Student: Which surface of the target does this nanobody cover?

Tutor: A helical patch on a bacterial DUF4258 domain-containing protein, where leucines, a methionine and a tyrosine lie among polar and charged side chains.

Student: The target sequence is: MNTRHAEIRAQQRGIPPMVEQLLDLYGQEEYDGRGAITLYLNKNSIRNMERDLGRRAVSRLAEWFDAYKVKTTDGRTITIGHRTRRLRRK

The starting nanobody, our first baseline, is: EVQLVESGGRLVRTGGSLRLSCAASGSTFRVLWDGWFRQAPGKEREVVALILYPRGSIWHADFVKGRFTISRDNAKNTVYLQMNSLKPEDTAVYYCAAKLGPKGPLYWGQGTQVTVSS

Backbone model:
């Protein structure tokens, strides 16, 4: 019932609803071959969002660019979270 | 192939209300989102509100939160922007837009002028 226990809930806590919807619309899809699709924002995704929504609007979302979503092929959400694979640079 | 026509822009006083309409015609299969944008003189165009499909999720920019509401009448193929508590800073040309497909074209209307006076 309550997902506060899992890392999924902790990761989801800070993700605005608009970010989940943008993952659905602009995210790169990767199918695992077994019924799950991972959505994430790559450089092309961000470029397309900037083209459509403007750089200012998209820049306000930069803290969420490591967000991802996993769903079934029929659209049911399995998980939403942050990839956390980043290196500190300069 | 898709035509968007805005209407409803006019001069209103600070604190007033106004509803903009965006009628769509032509082939509109597989619309990913409908949106309202605005552009004030000398400024970049900025997104005001979006309806994201198929779930119909609604997003409003922070600068209009609580004052503007986007909605859609599917039977009329028309998107609305209800604008309340208008401020002089809301003065701009308002454009509706529709996105067809992830790599598809982004269609724009011609724009409708909203002017908010003191």
């Amino acid at each position: 019932m309550n997902t506060r226990h899992a890392e999924i809930r902790a990761q989801q806590r800070g993700i605005p609803p608009m970010v989940e919807q943008l993952l659905d619309l602009y995210g790169q899809e990767e199918y695992d071959g077994r019924g799950a699709i991972t959505l994430y924002l790559n450089k092309n995704s961000i470029r397309n969002m900037e083209r459509d929504l403007g750089r200012r609007a998209v820049s306000r979302l930069a803290e969420w660019f490591d967000a991802y979503k996993v769903k079934t092929t029929d659209g049911r959400t399995i998980t939403i979270g942050h990839r956390t694979r980043r290196l500190r640079r300069k | 192939e898709v035509q968007l026509v805005e209407s409803g822009g006019r001069l209103v006083r600070t604190g007033g209300s106004l509803r903009l309409s965006c009628a769509a015609s032509g082939s509109t299969f597989r619309v990913l989102w409908d949106g309202w944008f605005r552009q004030a003189p000398g400024k970049e165009r900025e997104v005001v509100a979006l309806i994201l499909y198929p779930r119909g999720s609604i997003w409003h920019a922070d600068f209009v939160k609580g004052r503007f509401t986007i909605s859609r009448d599917n039977a009329k193929n028309t998107v609305y922007l209800q604008m309340n508590s208008l401020k002089p800073e809301d003065t701009a040309v308002y454009y509706c837009a529709a996105k067809l497909g992830p790599k598809g074209p982004l269609y724009w209307g011609q724009g409708t002028q909203v002017t908010v006076s003191s």

How are its variants judged?

Tutor: Each is compared with the baseline, the best design so far. All structures and binding changes come from computer prediction, with nothing measured experimentally. Residues are numbered sequentially along each chain, without an antibody scheme.

Student: In the binder's CDR1, W33 hydrogen-bonds to target Y26 and rests against L53. What does W33K do?

Tutor: It is a large predicted loss, and the nanobody can no longer be placed reliably. A flexible, charged lysine is probably a poor substitute for a broad ring covering a leucine.

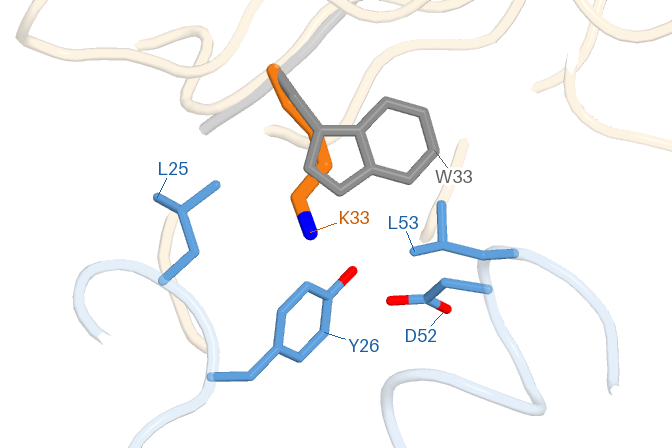
W33K laid onto the baseline pose near target L25, Y26, D52 and L53, with the old side chain gray, the new one orange and target residues blue. Throughout, dashed lines are the polar contacts of just the one model drawn; the discussion ignores those that don't recur across predictions.

Student: L52 and S57 in CDR2 both touch target Q21. What about L52N/S57I?

Tutor: That variant ranks lower, and its pose is uncertain. Making L52 polar may remove useful nonpolar surface, but this pair alone cannot tell us which mutation is responsible.

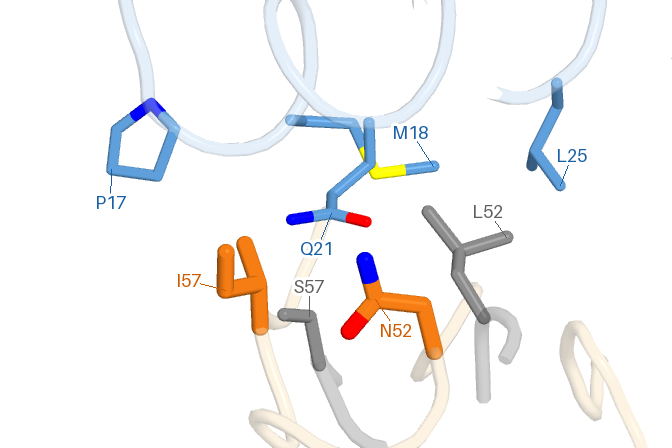
L52N/S57I with target P17, M18, Q21 and L25.

Student: K99 in CDR3 lies against target D52 and forms a salt bridge with it, but is also near the positive R51. How does K99Y fare?

Tutor: It is predicted to be harmless, with no real gain, so the baseline keeps lysine. Tyrosine packs against target Y26 and D52. That packing, with relief from charge repulsion, may offset the lost salt bridge.

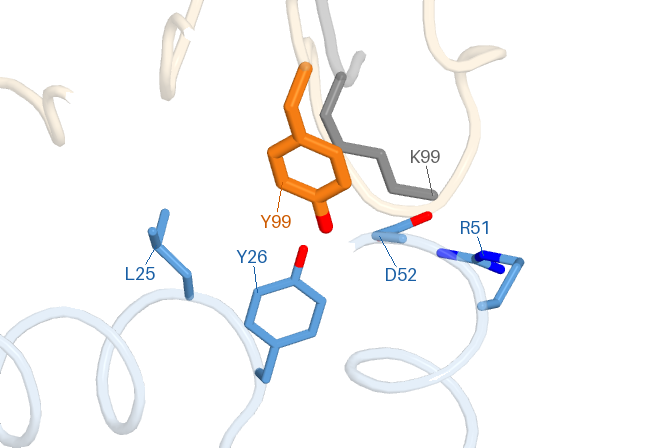
K99Y with target L25, Y26, R51 and D52.

Student: R55 in CDR2 makes salt bridges to target E20 and D24, close to the like-charged K69. What if it changes along with K99, in R55S/K99Y?

Tutor: The pair is predicted to impair binding and yields no dependable pose. Since K99Y alone is tolerated, suspicion falls on serine, which is short and lacks the charge to pair with those acids.

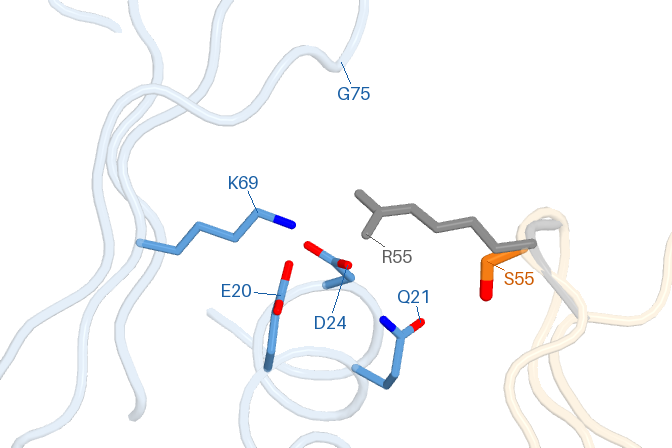
R55S laid onto the baseline pose near target E20, Q21, D24, K69 and G75.

Student: And W59V/K99Y? W59 in CDR2 sits against target M18.

Tutor: This ranks lower, with no trustworthy placement. W59V is the likelier cause, again because tyrosine alone changes little. Methionine packs well against aromatic rings, and a small valine may not reach it.

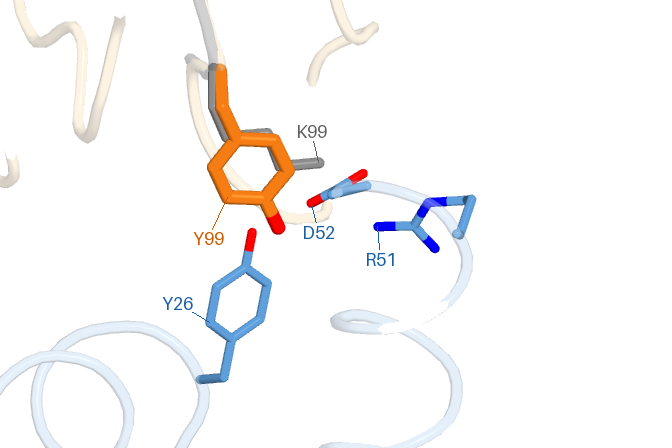
K99Y from W59V/K99Y, laid onto the baseline pose near target Y26, R51 and D52.

Student: G104 in CDR3 has no consistent contact with the target. What happens with G104E?

Tutor: It is a predicted gain, and this variant becomes the baseline. Glutamate finds no regular partner either, so the contacts do not explain the result. Replacing glycine might restrict the loop's shape, but that is conjecture.

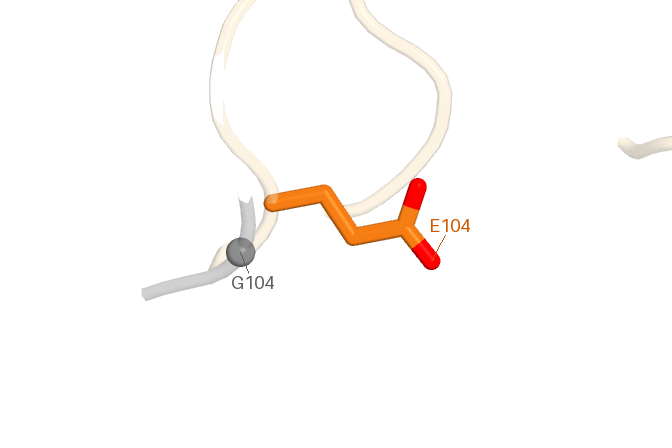
G104E, with no target residue close enough to be drawn.

Student: In this baseline, binder L52 touches target M18, Q21 and L22 and has a backbone hydrogen bond to Q21. Binder S57 also hydrogen-bonds to Q21. How does L52N/S57F compare?

Tutor: It ranks far lower, and no clear binding arrangement emerges. Both variants carrying L52N lose ground, which suggests that a polar amide suits the M18 and L22 surface poorly. The bulky phenylalanine at 57 could contribute too.

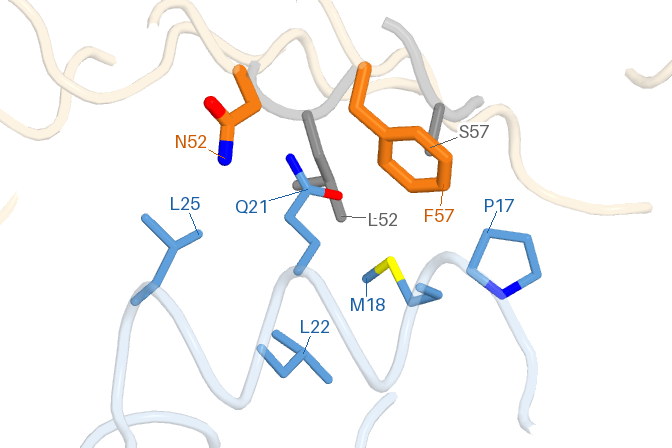
L52N/S57F with target P17, M18, Q21, L22 and L25.

Student: Binder K99 still has its packing and salt bridge with target D52. What about K99N?

Tutor: The mutation is predicted to be very harmful, leaving the pose unresolved. Charge alone seems an incomplete explanation, because neutral tyrosine is tolerated in the starting design. Lysine and tyrosine can both reach across and pack against D52, whereas asparagine may be too short.

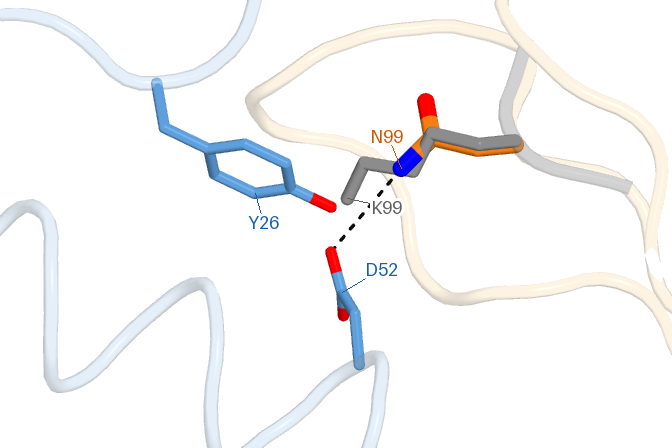
K99N with target Y26 and D52.

Student: L106 in CDR3 also leans on target D52. What does K99H/L106E give?

Tutor: A large predicted loss, without a reliable pose to inspect. Histidine is mostly uncharged, and glutamate would put a negative charge beside D52. Attraction may thus give way to repulsion, though the two effects cannot be separated.

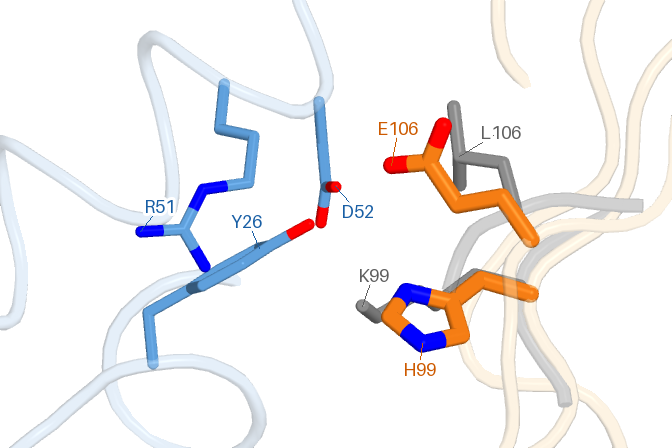
K99H/L106E laid onto the baseline pose near target Y26, R51 and D52.

Student: Back in CDR2, L52 lies against target M18, Q21 and L22, and S57 hydrogen-bonds to Q21. What about L52F/S57I?

Tutor: It ranks far higher and becomes the baseline, with G104E retained. F52 keeps leucine's packing partners and also reaches target L25. I57 gives up the hydrogen bond and packs against P17 and Q21. The larger nonpolar side chains probably cover this helix more fully. Neither mutation can take sole credit, although the lower rank of L52N/S57I suggests that isoleucine cannot make up for a small polar residue at 52.

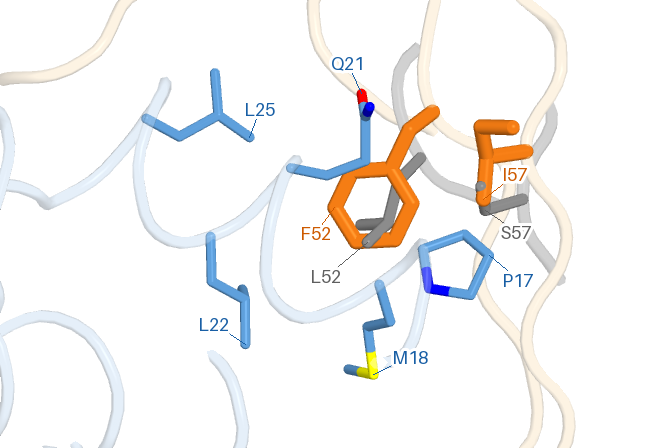
L52F/S57I with target P17, M18, Q21, L22 and L25.

Student: With binder F52 spanning that patch and L106 against target D52, how does F52T/L106N do?

Tutor: It is predicted to impair binding severely. T52 still touches target M18, Q21 and L25 and hydrogen-bonds to Q21, but loses L22, while N106 stays against D52. A hydrogen bond seems not to repay the lost nonpolar bulk, though either mutation could contribute.

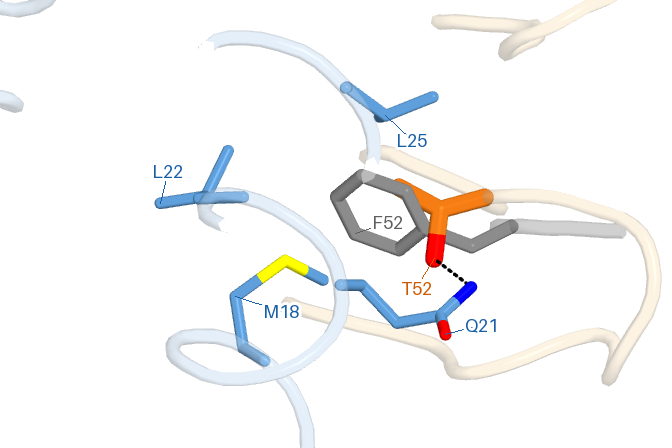
F52T with target M18, Q21, L22 and L25.

Student: P105 in CDR3 makes no lasting target contact. What does P105G change?

Tutor: The rank is essentially unchanged, so proline stays. Glycine has no steady partner either. A salt bridge appears elsewhere, between binder D62 and target R60, without an evident benefit.

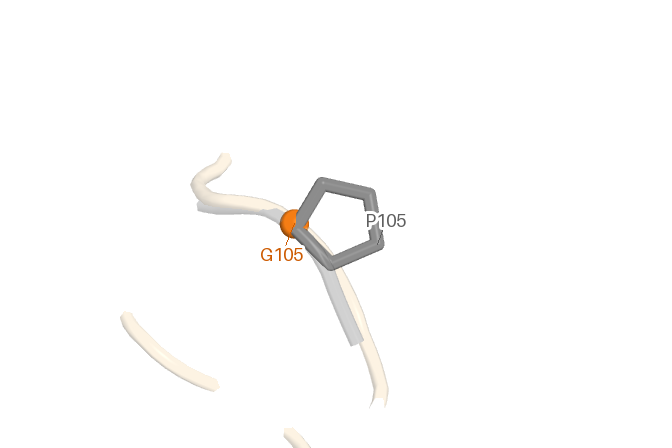
P105G, with no target residue near enough to show.

Student: P54 in CDR2 also lacks a steady contact. What about P54K/P105G?

Tutor: The pair is predicted to be harmless, and the baseline stands. K54 forms a salt bridge with target D24 but sits near target K69, so attraction and repulsion may roughly cancel.

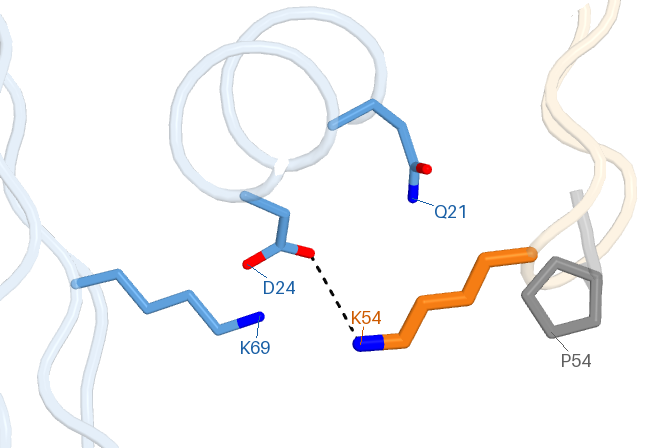
P54K with target Q21, D24 and K69.

Student: Binder R55 now pairs with target E20. How does R55K compare?

Tutor: It ranks about level, and arginine is kept. Lysine holds no consistent contact, so that salt bridge appears dispensable here. The loss with R55S/K99Y might instead reflect the missing positive charge or length, the combination with tyrosine, or the different baseline.

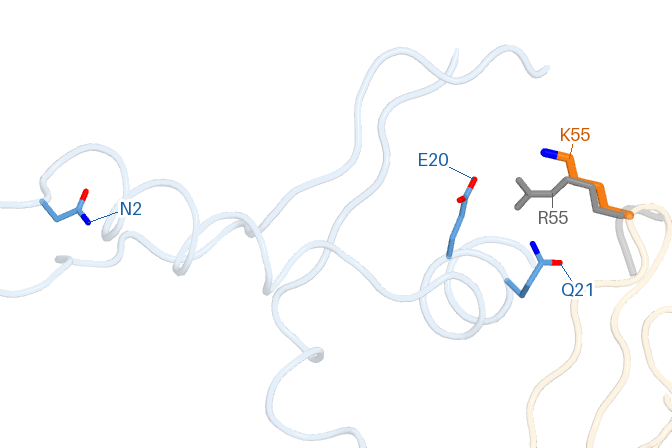
R55K with target N2, E20 and Q21.

Student: W33 in CDR1 and L50 in CDR2 both press against target L53. What happens with W33S/L50F?

Tutor: The predicted loss is large. F50 still meets L53, but S33 only grazes target L25. Elsewhere, binder D62 pairs with target R60, binder K99 touches L25, and binder K103 makes a backbone-to-backbone hydrogen bond with L25, yet these do not compensate. Together with W33K, this points to a need for the tryptophan ring, although L50F may share the blame.

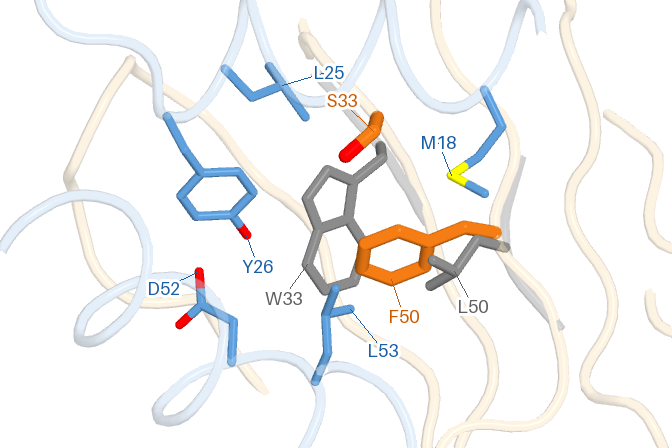
W33S/L50F with target M18, L25, Y26, D52 and L53.

Student: L32 in CDR1 touches target L25. What if it changes along with the noncontacting P105, in L32Y/P105G?

Tutor: Predicted binding is much the same, and neither mutation is carried forward. Y32 still rests on L25, while binder F52 loses its contact with that leucine. The larger ring may simply redistribute the packing.

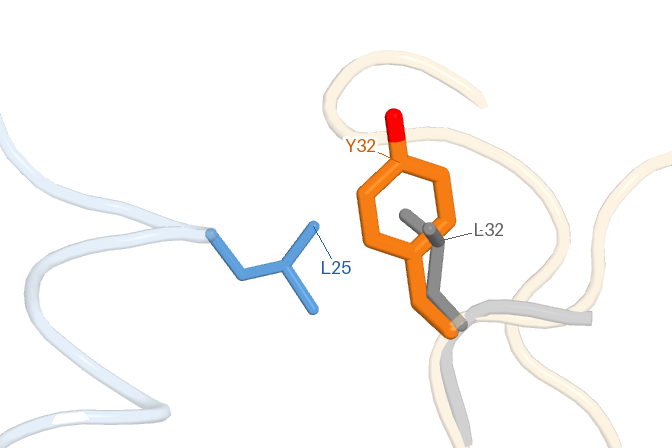
L32Y with target L25.

Student: Which design ranks highest overall?

Tutor: The one carrying L52F/S57I/G104E. It ranks far higher than the start, and its interface is predicted with confidence. Its sequence is: EVQLVESGGRLVRTGGSLRLSCAASGSTFRVLWDGWFRQAPGKEREVVALIFYPRGIIWHADFVKGRFTISRDNAKNTVYLQMNSLKPEDTAVYYCAAKLGPKEPLYWGQGTQVTVSS

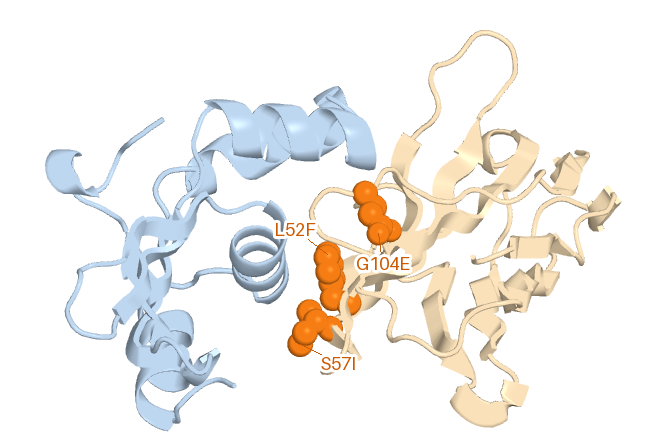
The final complex, with the target pale blue, the binder pale orange and the side chains changed by L52F/S57I/G104E as orange spheres.

Student: So what does this target want from a binder?

Tutor: The predictions favor broad nonpolar coverage of its helices. In CDR2, F52 and I57 together cover target P17, M18, Q21, L22 and L25, while W59 lays a large ring against M18. Binder W33 meets target L53 alongside L50 and framework F37, and either leucine or tyrosine at binder position 32 can cover L25.

Beside target D52, they favor a side chain with reach at binder position 99, such as lysine or, in the starting design, tyrosine, with leucine kept at 106. Glutamate at 104 is preferred to glycine for reasons the contacts leave open.

They argue against small polar residues at binder position 52, removing the rings at 33 or 59, and shortening 99 to asparagine. Serine at 55 and polar or acidic residues at 106 are also suspect, though that evidence, like that for 52 and 59, comes from paired mutations. Extra salt bridges at the edge bring no predicted gain, so the nonpolar packing deserves priority.